Designing a minibinder for a halobacterial output domain

The surface to be covered on this target, a halobacterial output domain-containing protein, consists of an exposed strand edge, the loop leading into it and a neighbouring helix. A 64-residue minibinder lays its first strand along that edge and its second helix against the target's helix and sheet. All structures and binding effects here are predicted by computation, and none is measured.

Target sequence: MAKANTSYDGGGPDDTFRRATEAVKRRGGDALRVVFRYDPNGVDVRYVDERRLEEDLLPRIHQLRERALELGDATEDTEVDAHGDVETLLAVHEDAAVLFLLVTPDEGLVAVHDRTDEPFDGDLL

Starting binder: PKIIINFSGGEEIVFDLDDEEAFKGMSFEELAEIFLDFLKKQKNQKNFPKVKKALIVILKEFKQ

Structure prediction before any mutation:
């Protein structure tokens, strides 16, 4: 019956980000390129596929952070109650997909993964 | 290419961009209005102002 008690100690936002990061890693597998947490102060990179260490990676991460903050602001006040709040957005390109997970208007998680036979779709709950 | 939006209540909305050539020359606002018109018809709802803003922002991922 010995357990780590992190689930009880880690309630609130940090536990949410930990669970979301693990879910994204589990779903993405070998297709996952990068996962980062963002807020108004910066980014916290949680996973990088070392095969993707290119010189344009960091500028792209910051671009995606700015996009995520724009999405959070755009969806902060919803007048449509039928669906609830916007929780995730997924932009699916020809060779990759970008997941935006909006935790608060200013904080969230971004994941980029390959578009494969079983592409990551953002079903994280 | 496509855009998928998931809401906290479990609803999922998909916008398909497969024919990008047909949408060439349109602004992000014009594209967002087209997608909102489809959404309003499919969901029988009238008012999605926040979804429109979000669509304009996320469409930037498909240009440049």
């Amino acid at each position: 019956m010995a357990k780590a008690n992190t689930s009880y100690d880690g309630g609130g936002p940090d536990d949410t980000f930990r669970r979301a990061t693990e879910a994204v890693k589990r779903r993405g597998g070998d297709a996952l390129r990068v996962v980062f947490r963002y807020d108004p102060n910066g980014v916290d990179v949680r996973y990088v596929d070392e095969r993707r260490l290119e010189e344009d990676l960091l500028p792209r991460i910051h671009q995606l952070r700015e996009r995520a903050l724009e999405l959070g602001d755009a969806t902060e006040d919803t007048e449509v109650d039928a669906h609830g709040d916007v929780e995730t957005l997924l932009a699916v390109h020809e060779d990759a997909a970008v997941l935006f997970l909006l935790v608060t208007p200013d904080e969230g998680l971004v994941a980029v993964h390959d578009r494969t036979d079983e592409p990551f779709d953002g079903d994280l709950l | 290419p496509k855009i998928i939006i998931n809401f906290s209540g479990g609803e999922e909305i998909v916008f398909d961009l497969d024919d990008e050539e047909a949408f060439k020359g349109m602004s992000f606002e014009e594209l967002a209005e087209i997608f909102l018109d489809f959404l309003k018809k499919q969901k029988n709802q009238k008012n999605f102002p926040k979804v429109k803003k979000a669509l304009i922002v996320i469409l930037k991922e498909f240009k440049q």

At the start, binder residues K2, I4 and N6 form backbone hydrogen bonds with the target strand running from E87 to V92, while S8 and G9 extend the pairing to target D85 and H83. The binder's second helix meets target L71, L89, A91 and F100, with charged R60, R67 and E70 alongside. Substitutions are always in the binder. Each mutant is built on and compared with the template, the best design so far.

We need a binder at least as good as the template. Does K2R clear that bar? Prediction: yes, it about matches it. In the first strand, arginine keeps lysine's backbone hydrogen bond and contact with target V92, though it lies near the like charge of target R115. The pairing runs through the backbone, which probably explains the tolerance. The template is unchanged.

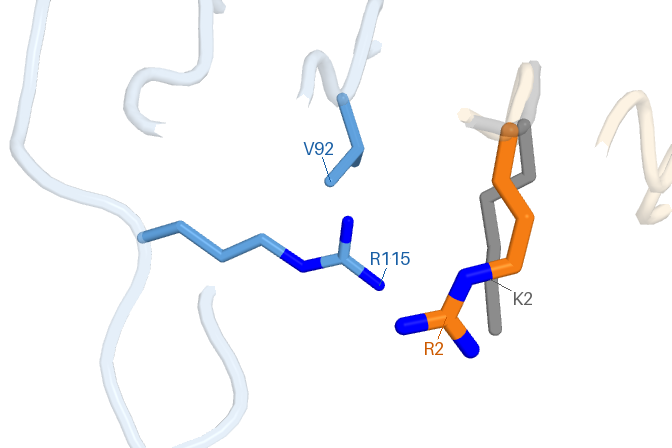
K2R near target V92 and R115, with the old side chain gray, the new one orange and target residues blue, as in all close-ups. Dashes in these pictures mark polar contacts in a single prediction; the discussion ignores those that don't recur across predictions.

Is binding preserved with E11D and K60L? Prediction: no, it is greatly reduced. Binder E11, in the second strand, rests against target H83, and K60, in the second helix, forms a salt bridge with target E70. The mutant cannot be placed reliably on the target. Aspartate has less reach and leucine has no charge, so either could be responsible.

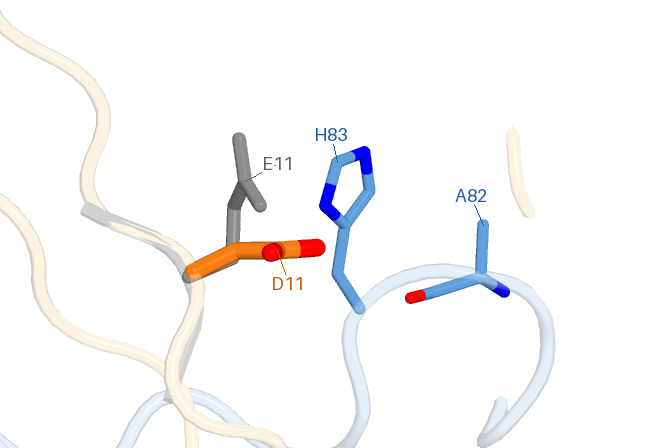
E11D beside target A82 and H83.

What do F7R and A54K do to affinity? Prediction: they lower it sharply. Binder F7 lies against target H83, D85 and V86, while A54, in the second helix, only grazes target L71, A74, T75 and L89. No dependable bound structure emerges. Both substitutions bring long, charged side chains to partly nonpolar surfaces, a plausible cost that cannot be divided between them.

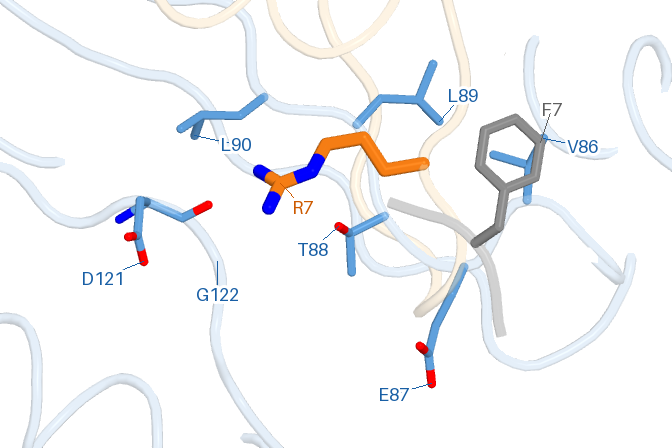
F7R laid onto the earlier design's pose, with target V86 to L90, D121 and G122.

Does a mutant with E11I and Q45V measure up to the template? Prediction: no, it falls short. Isoleucine gives up the contact E11 has with target H83, and binder loop position 45 has no lasting target contact as either glutamine or valine. Binder K53 gains a salt bridge with target D73, but K50 leaves target D77. The lost H83 contact may matter, as may valine's effect on the loop's shape.

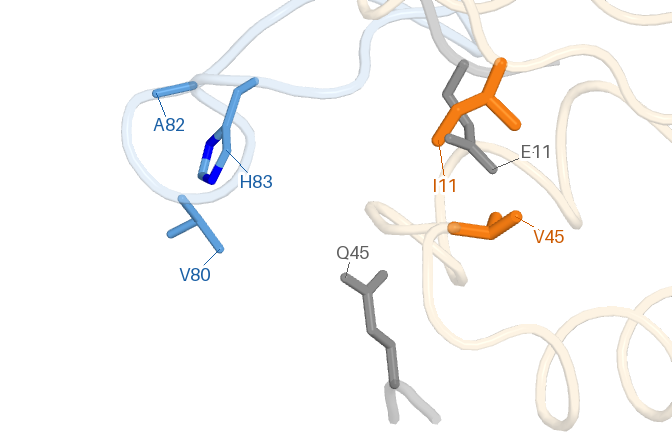
E11I and Q45V with target V80, A82 and H83.

Does binding survive K2F and I58K? Prediction: no, it is much weaker. Binder K2 pairs with target V92, and I58, in the second helix, sits on a nonpolar patch formed by target L89, A91 and F100. The mutant's placement is uncertain. Burying a lysine charge in that patch is the likelier problem, although K2F may contribute.

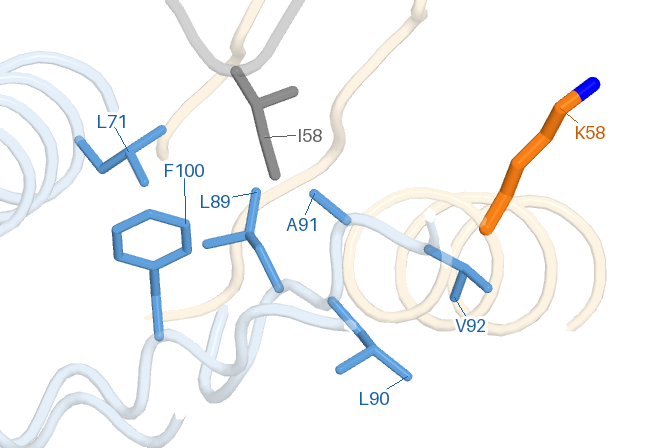
I58K laid onto the earlier design's pose, with target L71, L89 to V92 and F100.

How does V57S affect affinity? Prediction: it lowers it greatly. From the binder's second helix, valine fits against target R67, E70 and L71. With serine, no trustworthy pose is found. This substitution acts alone, and it suggests that a small polar group cannot replace valine's nonpolar bulk against the target helix.

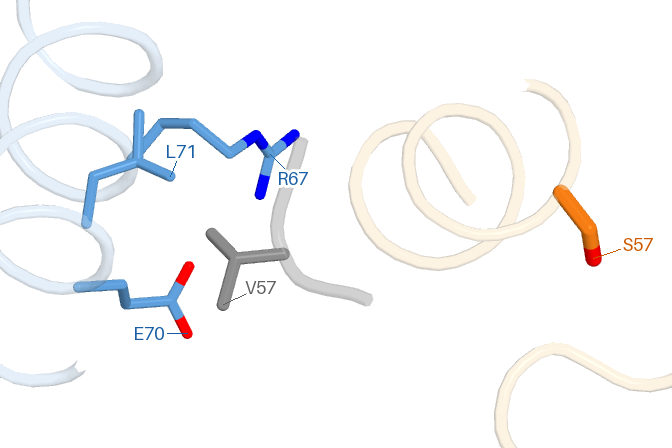
V57S laid onto the earlier design's pose, with target R67, E70 and L71.

Is Q45G at least as good as the template? Prediction: yes, and it surpasses it. Neither glutamine nor glycine holds a steady target contact in this comparison, but the surroundings change. Binder K46 now touches target A82, N47 forms a backbone hydrogen bond with A82, and I13 reaches target H83. Glycine allows backbone angles that other residues, including the valine tried earlier, disfavor, so it may let the two loops settle together. Q45G joins the template.

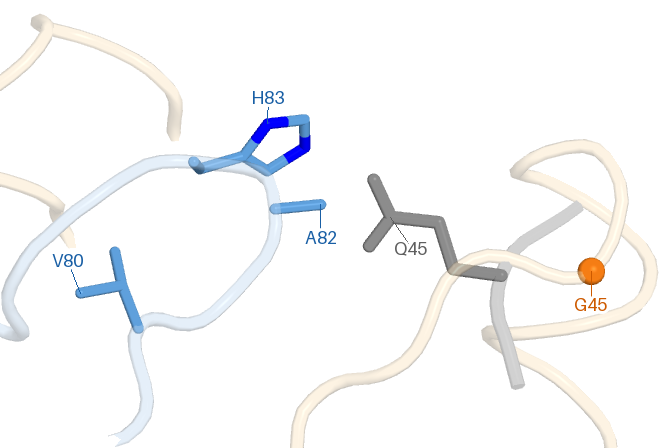
Q45G near target V80, A82 and H83.

Is binding preserved with K60P? Prediction: no, it drops steeply. Binder K60 lies along target R67 and pairs with target E70, whereas the proline mutant has no reliable bound arrangement. Like the earlier leucine, proline cannot form that salt bridge. It also disrupts helices, so lost charge need not be the whole explanation.

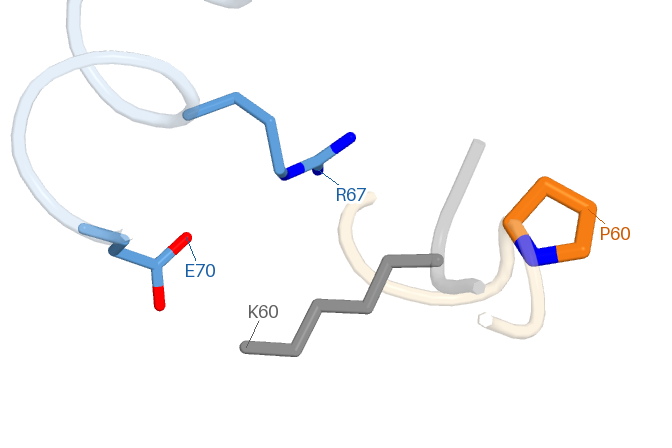
K60P laid onto the earlier design's pose, with target R67 and E70.

What do K2R and A54L do to affinity? Prediction: they raise it. Arginine again keeps the contacts with target V92. Where alanine only skimmed the surface, leucine settles against target L71, A74 and V86, and binder I58 also gains contact with L71. A salt bridge from binder K50 to target D85 is among the losses. Since K2R alone made little difference earlier, filling this nonpolar space is the probable source of the gain. Both substitutions are carried forward.

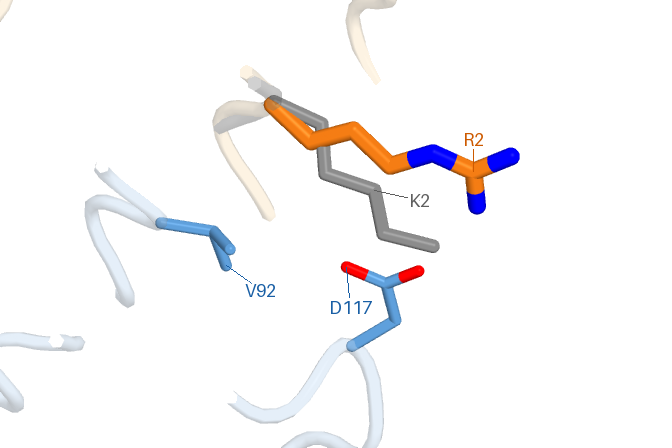
K2R with target V92 and D117.

Does the mutant with I13S and F62H reach the template's level? Prediction: no, it falls far short. Binder I13, in the second strand, touches target H83, and F62, late in the second helix, covers target A91, V92 and H93. The mutant cannot be docked with confidence. Each substitution makes a hydrophobic contact residue more polar, and either might loosen the interface or the binder's own fold.

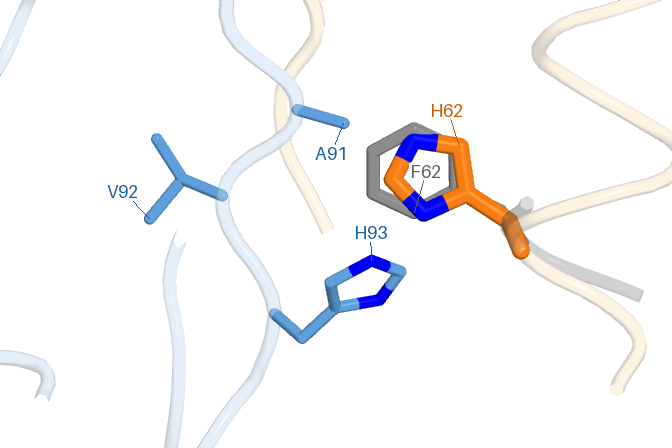
F62H with target A91, V92 and H93.

Does binding hold up with V51P and K53S? Prediction: no, it is greatly reduced. In the second helix, V51 has a backbone hydrogen bond to target D81, which proline trades for a contact with target T78. Serine gives up the salt bridge from K53 to target D77. Binder F7 and E11 also leave target H83, and K46 leaves target A82. Helix distortion and lost charge could both weaken the hold on the target loop.

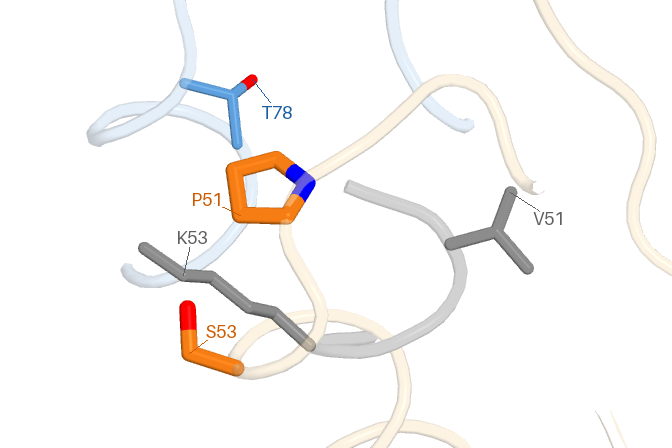
V51P and K53S with target T78, the old binder laid onto the new pose.

How do I3V and F48Y affect affinity? Prediction: they lower it. Position 3, in the first strand, only brushes target L90 with either side chain. F48, in the second helix, touches target D81, A82 and H83, but tyrosine retains only H83, and binder K46 and N47 lose their contacts with A82. The added hydroxyl may unsettle this loop, though a smaller residue at position 3 could also matter.

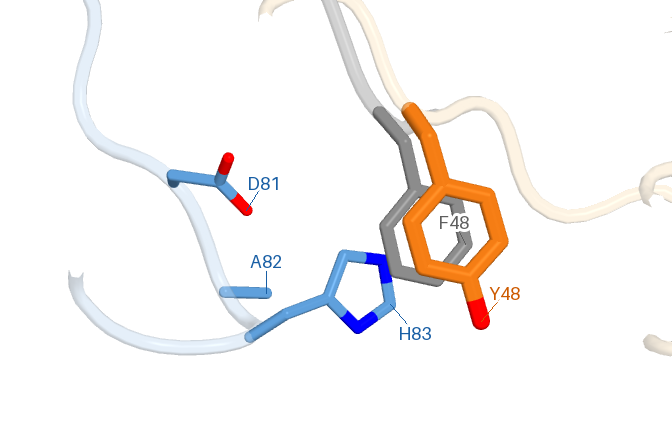
F48Y with target D81, A82 and H83.

Can N6F equal the template? Prediction: yes, it roughly matches it. Phenylalanine keeps asparagine's backbone hydrogen bonds with target E87 and T88 and adds ring contacts with T88 and target G122, for no clear benefit. As at position 2, the backbone pairing seems to count for more than the side chain. The template keeps N6.

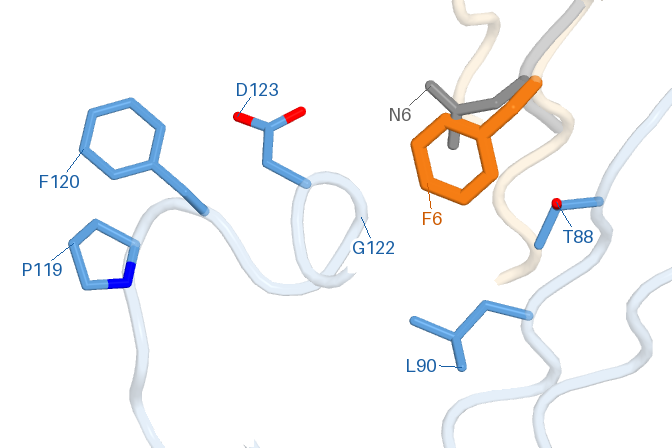
N6F with target T88, L90, P119, F120, G122 and D123.

Is binding preserved with L54S and K60D? Prediction: no, it is far weaker. Binder L54 fills the space by target L71, A74 and V86, and K60 pairs with target E70. No convincing pose remains. Serine would leave that space underfilled, and aspartate would face E70 with a like charge. Either could explain the decline.

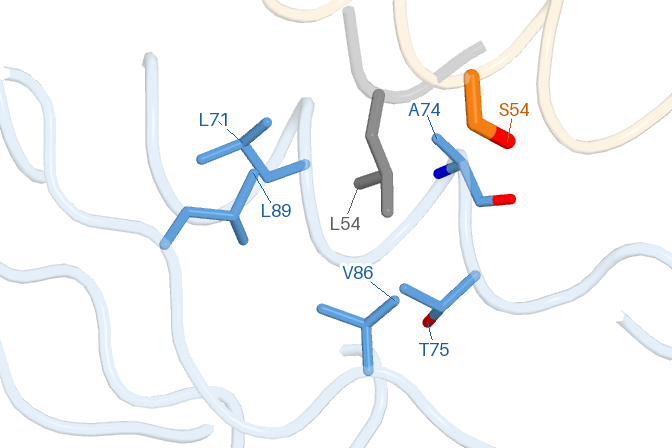
L54S laid onto the earlier design's pose, with target L71, A74, T75, V86 and L89.

What do K46Y and I58M do to affinity? Prediction: they raise it. In the binder loop, lysine touches target A82, whereas tyrosine rests on target H83. Methionine keeps isoleucine's contacts with target L71, A91 and F100 and also reaches L89 and L90. Binder G9 gains a backbone hydrogen bond with H83, while N47 loses its bond with A82. An aromatic partner for histidine and a flexible nonpolar chain in the patch are both plausible gains, and neither is tested alone. Both enter the template.

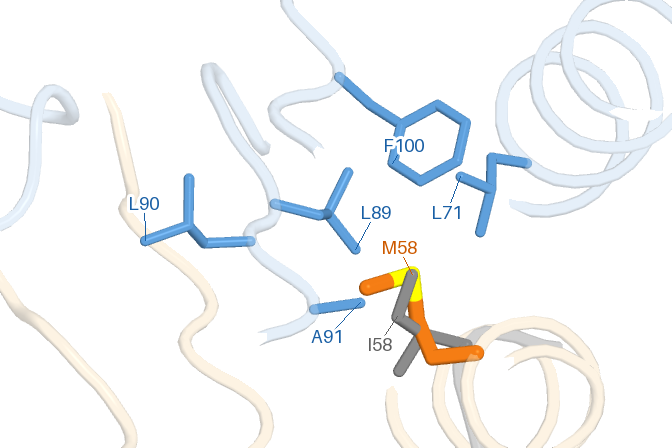
I58M with target L71, L89, L90, A91 and F100.

Does a mutant with V57I and K63Q meet the template's standard? Prediction: yes, it is about level. Isoleucine touches the same target residues as valine, R67, E70 and L71, and position 63, in the binder's tail, makes no lasting contact either way. Set beside V57S, this suggests that position 57 needs nonpolar bulk but gains little from more. The template stays as it is.

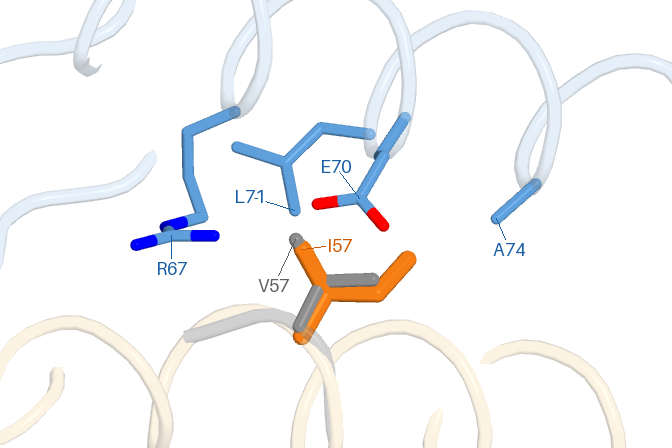
V57I with target R67, E70, L71 and A74.

Is binding retained with N6E and E11K? Prediction: no, it is reduced. In this template, binder N6 forms hydrogen bonds to target T88 and D121 in addition to its backbone pairing. Glutamate keeps the pairing but loses those extra bonds and lies near acidic target D123. Lysine at position 11 still touches target H83. Repulsion at position 6 would fit the tolerance of uncharged phenylalanine there, but E11K may share responsibility.

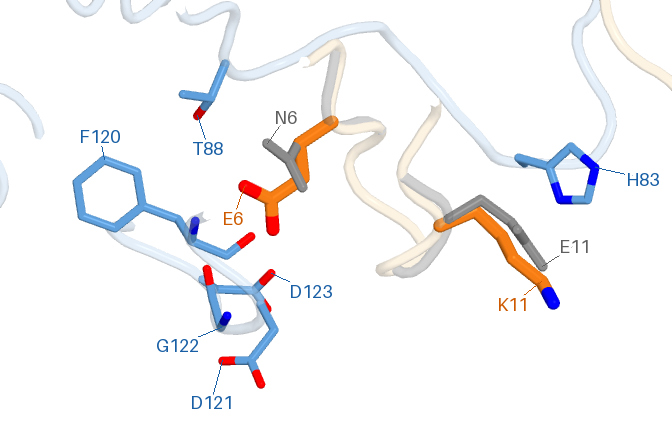
N6E and E11K with target H83, T88 and F120 to D123.

The best design overall carries K2R, Q45G, K46Y, A54L and I58M. It is predicted to bind far better than the starting binder, with a confidently modelled interface.

Final binder: PRIIINFSGGEEIVFDLDDEEAFKGMSFEELAEIFLDFLKKQKNGYNFPKVKKLLIVMLKEFKQ

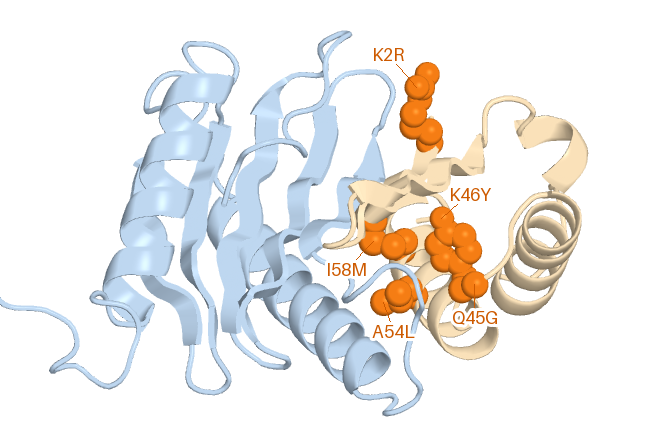
The final complex, with the target pale blue, the binder pale orange and side chains that differ from the start as orange spheres.

For this target, the predictions favor a binder whose first strand pairs along target E87 to V92 and whose helix covers the adjacent nonpolar patch. Binder positions 54, 57 and 58 appear central: leucine at 54, valine or isoleucine at 57 and methionine at 58, facing target L71, A74, L89, A91 and F100. F62 extends this cover, while K60 and E61 supply salt bridges to target E70 and to target R60 and R67, respectively.

Around target D81 to H83, the predictions favor glycine at binder position 45, with aromatic residues at 7, 46 and 48 and glutamate at 11, though the evidence for all but glycine comes from paired substitutions. Position 2 accepts lysine or arginine, and position 6 asparagine or phenylalanine. The changes to avoid, again often tested in pairs, are charged or small polar residues in the nonpolar patch, proline in the binding helix, loss of the lysine at 60, and an acidic side chain at 6 near target D121 and D123.